# Changing a nanobody against a MoaD/ThiS family protein

The target was a MoaD/ThiS family protein from Actinomycetes.

Target sequence: MSAPTISIRYFAGAASAAGRDEELITSPSPSPSLDGVLEHLAAVRPAVSEVLNRCSFLWGGVAVRDRHAPLHLPPEGGTLDILPPFAGG

Starting nanobody, numbered sequentially: QLQLVESGGGLVQAGGSLRLSCTASGFPRFMGWFRQGPGKEREFVASISVRSGFTYYADSVKGRFTISRDNAKNTLYLQMNSLKSEDTAVYYCAATRERGSLTEESYKYWGKGTRVTVSS

Predicted complex (target, then binder):
Amino acid sequence: MSAPTISIRYFAGAASAAGRDEELITSPSPSPSLDGVLEHLAAVRPAVSEVLNRCSFLWGGVAVRDRHAPLHLPPEGGTLDILPPFAGG
Amino acid sequence: QLQLVESGGGLVQAGGSLRLSCTASGFPRFMGWFRQGPGKEREFVASISVRSGFTYYADSVKGRFTISRDNAKNTLYLQMNSLKSEDTAVYYCAATRERGSLTEESYKYWGKGTRVTVSS
């Protein structure tokens, strides 16, 4: 009931692959890893799996470099931005 | 190899409850339950990601069935409440070491099944 939520925002080619710009998921833990969240997205949306391998990620606007470190998920929820690579950077 | 052994099947009256267990002999990434009713194709029931704890349910069982896992015992459970005659089936434990999904094609390892019969 009081499980925290994550707002997933897909950008550019990631949105095309997911078929949507955003979705809300419920985290089973207050400190999920990025890897765990991505595993979930690939499980429910197999078409996004390949694109996710090439994306970068922002958690609360801050880049996540270690996919295995816990994400700090506050009670009001958190936001994960999924950014595919862009030509020129 | 990964071996799966189910238990807990049996005969139960409609409205009743039953808990299935499945013990794995290895380290899966996803485990799940599928079922095959008489004359039907095998269908997805529920699954869980071992590492993340995310769970997934078929619409037909949401709110009535709960999947869980005891990591120390490497054992998967399916708590089935409010059972209906349409839940009658052989229930199969399934597992994979790769990225799992909600389809049986994603699962490489299968148990022999345990029969659940729901009577009125």

All structures and binding effects here were computed rather than measured, and the predictions may be mistaken.

## Mutant 1: S49L

Binder S49, in CDR2, began with a hydrogen bond to E39 on a target helix. Think of S49L as a predicted upgrade to binding over the starting design.

The leucine lay against target E39 and H40, and probably buried enough surface to repay the lost hydrogen bond. Elsewhere, binder S101 met target P46, while binder F54, Y56 and R99 let go of target S27, A43 and A42, respectively. This mutant became the baseline, the best design so far and the parent for further changes.

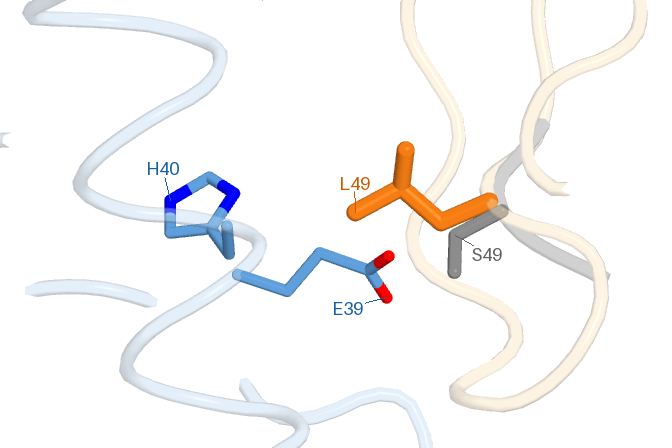
S49L beside target E39 and H40, with the old side chain gray, the new one orange and target residues blue. Here and below, any dashes link polar atoms that lie close in one sampled model; the text counts only contacts that most of the models share.

## Mutant 2: F30Y and Y56H

In the baseline, F30 in the binder's CDR1 had no stable partner, while binder Y56 hydrogen-bonded to target H40 and leaned on H40 and V44. In the model, F30Y and Y56H together rendered the binder stickier toward the target.

Y30 hydrogen-bonded to target E39 and rested on E39 and A43, whereas H56 kept only V44. Binder R99 gained a salt bridge to E39, and binder F54 reached target V37. The added hydroxyl and the smaller ring at 56 may both have helped seat the helix, though this pair could not apportion the credit. Both changes entered the baseline.

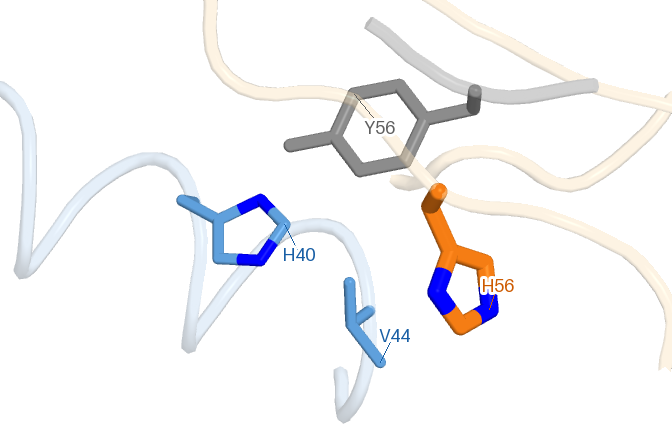
Y56H with target H40 and V44.

## Mutant 3: E98S

Binder E98, in CDR3, made no lasting contact with the target. If E98S was applied, binding was predicted to stay about flat.

The serine found no partner either, suggesting that the interface had little use for this negative charge. The baseline kept E98.

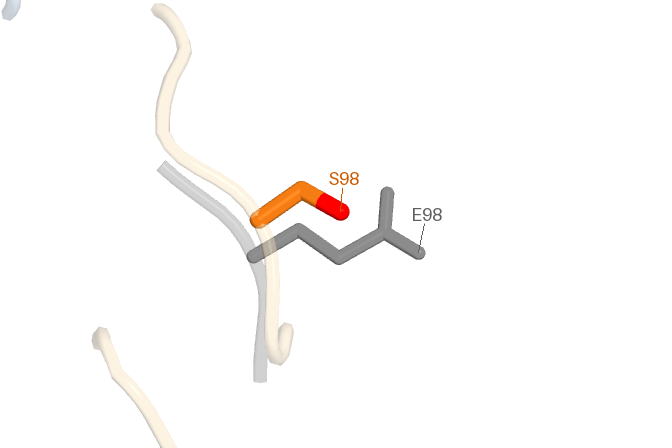
E98S, with no target residue near enough to draw.

## Mutant 4: K108D

K108D reversed a charge near the end of the binder's CDR3, where the lysine had no steady hold on the target. Think of it as a large downgrade to predicted binding.

The aspartate did not engage the target either, yet binder R99 lost its salt bridges to target D35 and E39. Extra negative charge may have shifted the loop or disfavored its approach to that acidic patch. The change was dropped.

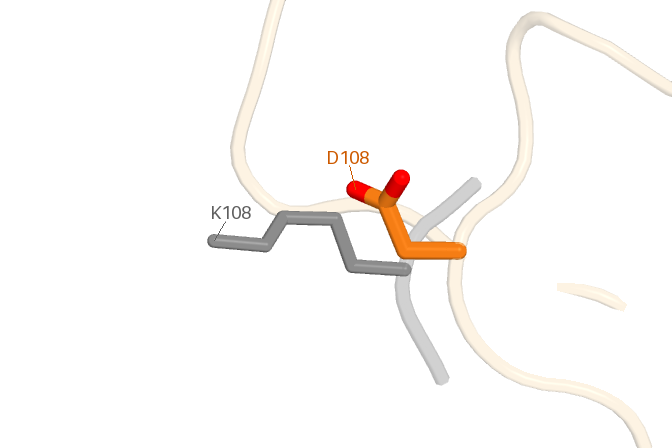
K108D, with no target residue within drawing range.

## Mutant 5: R99Y

Binder R99 reached from CDR3 to form salt bridges with target D35 and E39. As modelled, R99Y left the binder far less sticky toward the target.

The tyrosine still touched E39, but a neutral ring cannot form an ion pair with a carboxylate. The arginine's positive charge was probably what mattered, and R99 stayed.

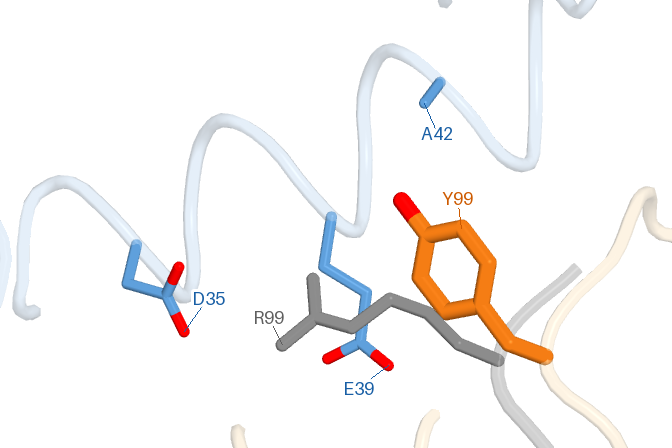
R99Y with target D35, E39 and A42.

## Mutant 6: Y30F and S101G

Binder Y30 hydrogen-bonded to target E39 and lay against E39 and A43, while binder S101 touched target P46. With Y30F and S101G applied, computed binding went down sharply.

F30 retained only A43, and G101 merely grazed that residue. Binder R99 left D35 and E39 for target A42, A43 and the target's own S49. Removing the tyrosine hydroxyl may have loosened the polar network around E39, but a flexible glycine could equally have let CDR3 wander. Neither change was kept.

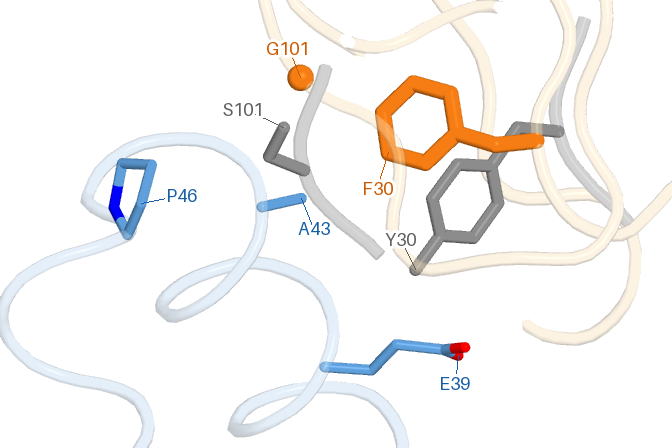
Y30F and S101G with target E39, A43 and P46.

## Mutant 7: L49V and F54Q

Binder L49 covered target E39 and H40. Nearby, binder F54 nestled between the target's helix (G36, V37, H40) and the adjoining strand and loop (I25, P28, P32). Think of L49V with F54Q as a severe predicted downgrade to binding.

No reliable bound arrangement emerged, so the new contacts could not be read. Valine has less reach than leucine, and glutamine would put a polar amide in a mostly nonpolar hollow, so either could have been responsible. The baseline stood.

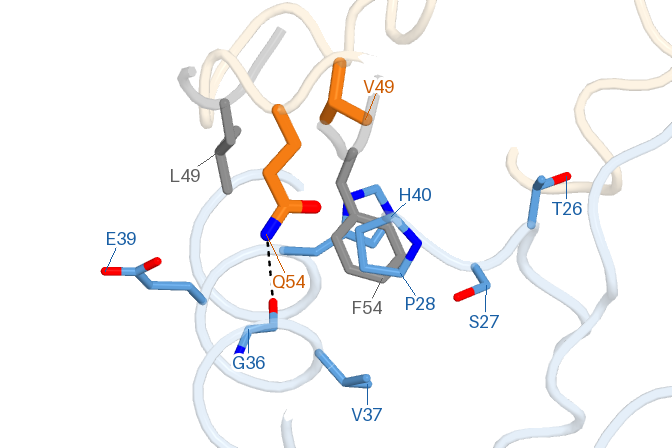
L49V and F54Q with target T26, S27, P28, G36, V37, E39 and H40.

## Mutant 8: R29K and Y30V

Both of these binder residues held target E39, R29 by a salt bridge and Y30 by a hydrogen bond, with the ring also touching target A43. In the prediction, R29K and Y30V made the binder less sticky.

K29 and V30 only brushed E39, and binder R99 lost its salt bridges to D35 and E39. Keeping a positive charge at 29 was not sufficient in this pair, perhaps because the network also depended on reach and hydrogen-bond geometry. Both changes were discarded.

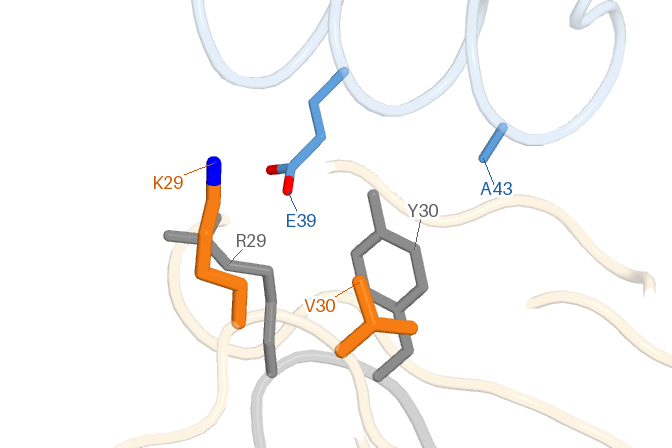
R29K and Y30V with target E39 and A43.

## Mutant 9: P28T

The binder's own P28, in CDR1, had no regular partner on the target. If it became threonine, binding was expected to remain roughly level.

T28 likewise stayed out of the interface, and the loop apparently did not need proline's rigidity. The baseline retained P28.

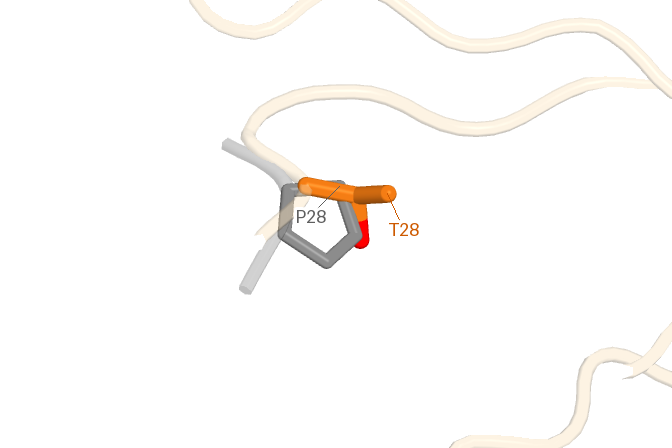
Binder P28T, with no target residue close enough to show.

## Mutant 10: Y30L and L49T

Binder Y30 and L49 both pressed on target E39, with Y30 also hydrogen-bonding to it and touching A43, and L49 extending to H40. Think of Y30L with L49T as a major downgrade to modelled binding.

L30 made no stable contact, and T49 reached only E39. Binder S101 picked up target A43, but binder R99 again lost D35 and E39. The shorter side chains probably supported the helix less well, although their separate costs were unknown. Neither was carried forward.

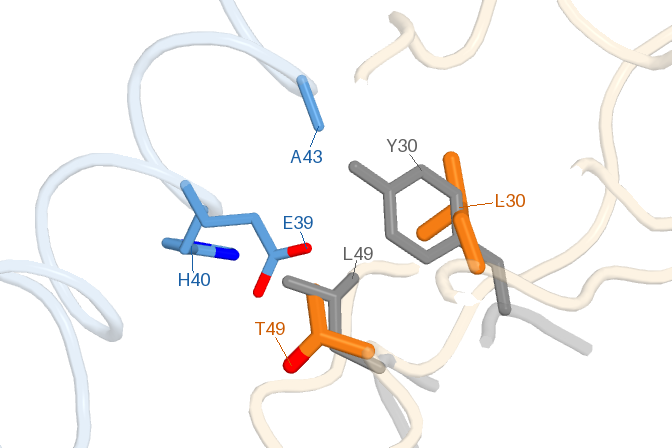
Y30L and L49T with target E39, H40 and A43.

## Mutant 11: F54V

The ring of binder F54 sat among target I25, P28, P32, G36, V37 and H40. In the calculation, F54V rendered the binder much less sticky toward the target.

The mutant could not be placed on the target with confidence. Valine is nonpolar but short and branched, and presumably could not span the space from helix to loop. F54 remained.

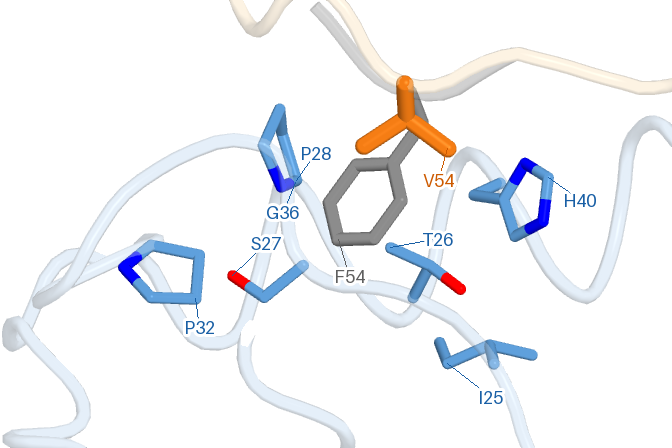
F54V, laid onto the baseline's pose, with target I25, T26, S27, P28, P32, G36 and H40.

## Mutant 12: Y107F

Binder Y107, late in CDR3, had no persistent contact with the target. When Y107F removed its hydroxyl, predicted binding went up.

The phenylalanine had none either, so the contacts did not explain the gain. An effect on how CDR3 settled against the body of the nanobody was possible, but only a guess. Y107F joined S49L, F30Y and Y56H in the baseline.

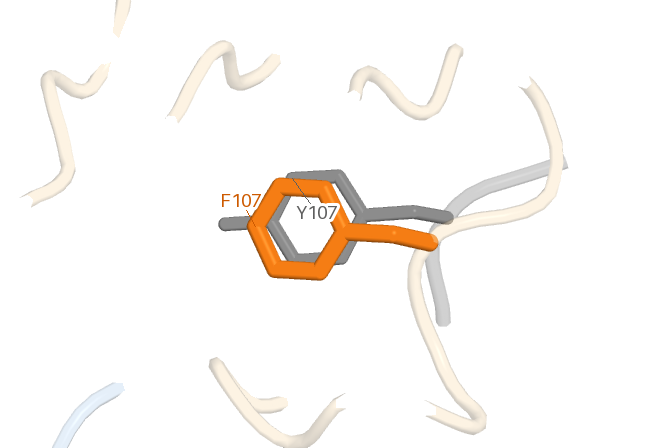
Y107F, with no target residue near enough to include.

## Mutant 13: T55M

Binder T55, in CDR2, only skimmed target H40. Think of T55M as an essentially neutral change for predicted binding.

Methionine made the same glancing contact despite its length, probably because this side chain was not aimed into the interface. The baseline kept T55.

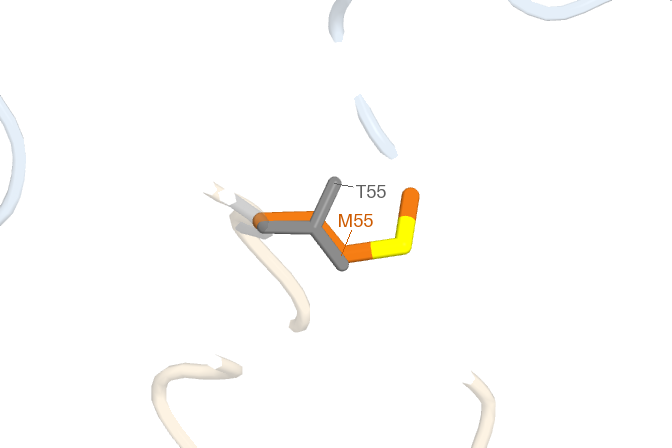
T55M, with no target residue close enough to draw.

## Mutant 14: H56Y and S101G

Binder H56 and S101 rested on target V44 and P46, respectively. In the model, H56Y with S101G made the binder far less sticky.

Y56 kept V44 and regained its hydrogen bond to target H40, and binder S52 met target G36, while G101 scarcely reached A43 and P46. Meanwhile, binder Y30 lost its E39 hydrogen bond and its A43 contact, and binder F54 lost target P32. The binder seemed to have shifted on the helix, though this pair alone could not show which change moved it. Both were dropped.

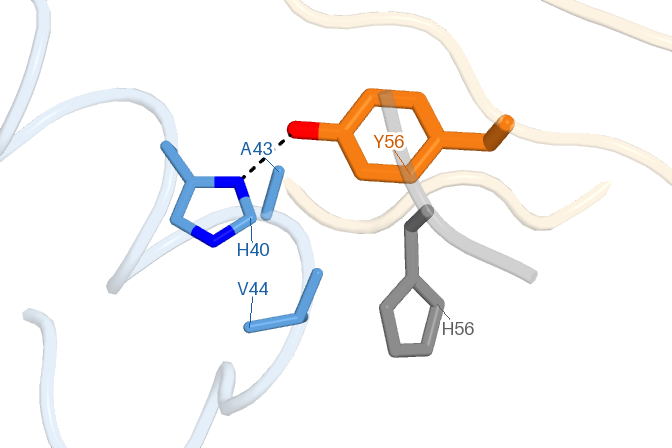
H56Y with target H40, A43 and V44.

## Mutant 15: R29F

Binder R29 formed a salt bridge with target E39. If R29F was applied, binding was predicted to fall steeply.

The phenylalanine lay against E39 but could not balance its charge. Binder Y30 lost its hold on E39, and binder R99 no longer packed against it, suggesting that the residues around this glutamate depended on one another. R29 was retained.

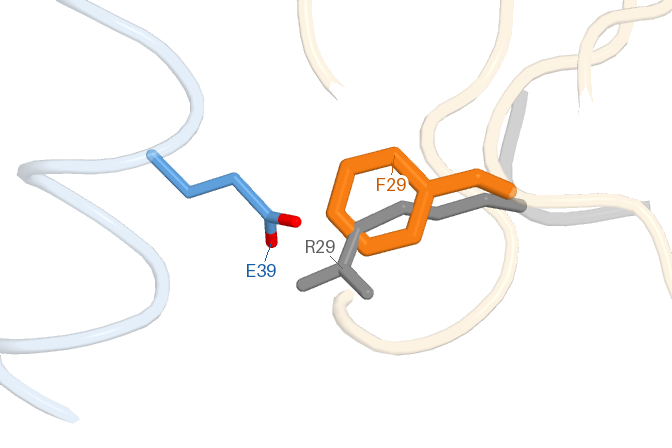
R29F with target E39.

## Mutant 16: F54M

F54M put a flexible nonpolar chain where the binder's ring had touched target I25, P28, P32, G36, V37 and H40. Think of it as a large downgrade to computed binding.

Once again, the modelling gave no trustworthy complex. Taken with valine and the glutamine double mutant, this suggested that the hollow called for a broad, rigid ring, since even a nonpolar chain of similar length did not substitute. The baseline kept F54.

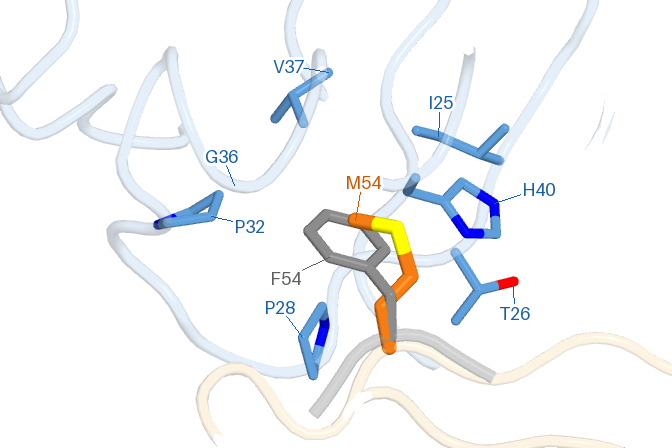
F54M, laid onto the baseline's pose, with target I25, T26, P28, P32, G36, V37 and H40.

## Mutant 17: H56Y

Binder H56, which leaned on target V44, was this time returned to tyrosine with S101 intact. On its own, H56Y rendered the modelled binder much less sticky.

Y56 touched target H40 and V44 and hydrogen-bonded to H40, and binder S52 met target G36. As in mutant 14, binder Y30 lost its E39 hydrogen bond and A43 contact, and binder F54 lost target P32, so those losses had not required S101G. The larger ring probably gained its own hydrogen bond at the expense of the fit elsewhere. H56 stayed.

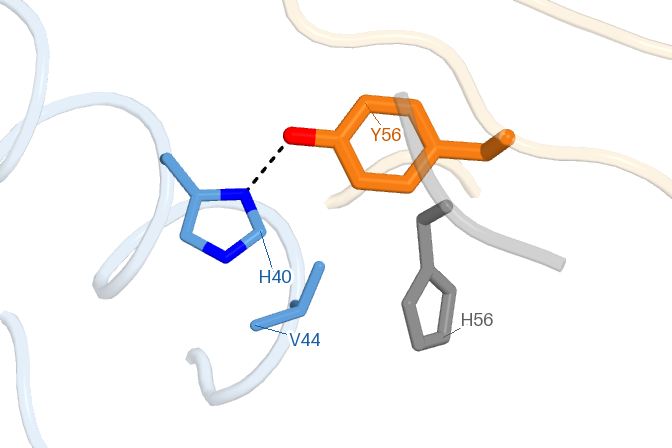
H56Y with target H40 and V44.

## Mutant 18: L49S

Binder L49 lay across target E39 and H40. When L49S restored the starting residue, expected binding dropped a long way.

The serine made no steady contact, not even its original hydrogen bond to E39. This supported the idea that leucine's nonpolar bulk filled a space against the helix, and L49 was kept.

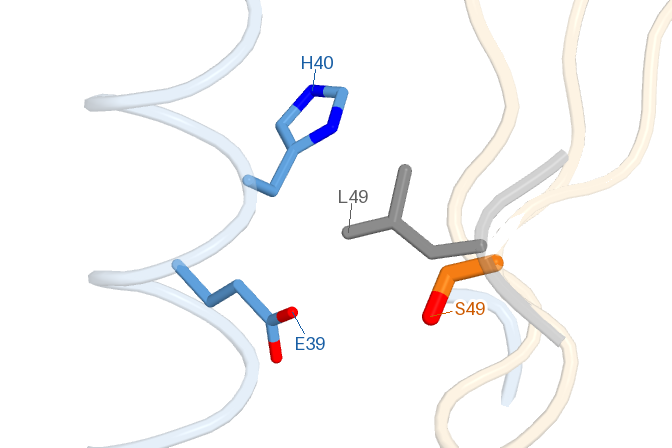
L49S with target E39 and H40.

## The final design and what the target wanted

The best design was mutant 12, carrying F30Y, S49L, Y56H and Y107F. It was predicted to bind far better than the starting nanobody, with a confidently modelled interface.

Final sequence: QLQLVESGGGLVQAGGSLRLSCTASGFPRYMGWFRQGPGKEREFVASILVRSGFTHYADSVKGRFTISRDNAKNTLYLQMNSLKSEDTAVYYCAATRERGSLTEESFKYWGKGTRVTVSS

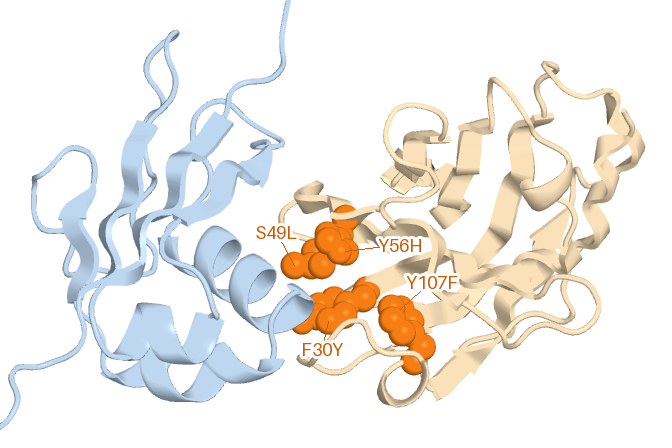
The whole final complex, with the target pale blue, the binder pale orange and side chains that differ from the start as orange spheres.

The predictions favored a binder that surrounded the acidic side of the target helix with positive charges and hydrogen-bond donors. That meant arginine at 29 for target E39, arginine at 99 for D35 and E39, and tyrosine at 30 for E39 and A43, although position 30 was only ever changed alongside another.

They also favored closely fitted packing: phenylalanine at 54 in the hollow between the target's helix, strand and loop, leucine at 49 over target E39 and H40, and histidine rather than tyrosine at 56 against target V44. Binder S101 touched target P46, while binder L102 lay on target A43 and V44 and made a backbone-to-backbone hydrogen bond with A43. Neither of those CDR3 residues was tested alone.

At the binder's margins, the predictions tolerated P28T, T55M and E98S, and preferred phenylalanine at 107 for no clear reason. They argued against trading either interface arginine for an aromatic residue, shrinking L49, removing the ring at 54, or placing aspartate at 108, even though that position had no steady contact with the target.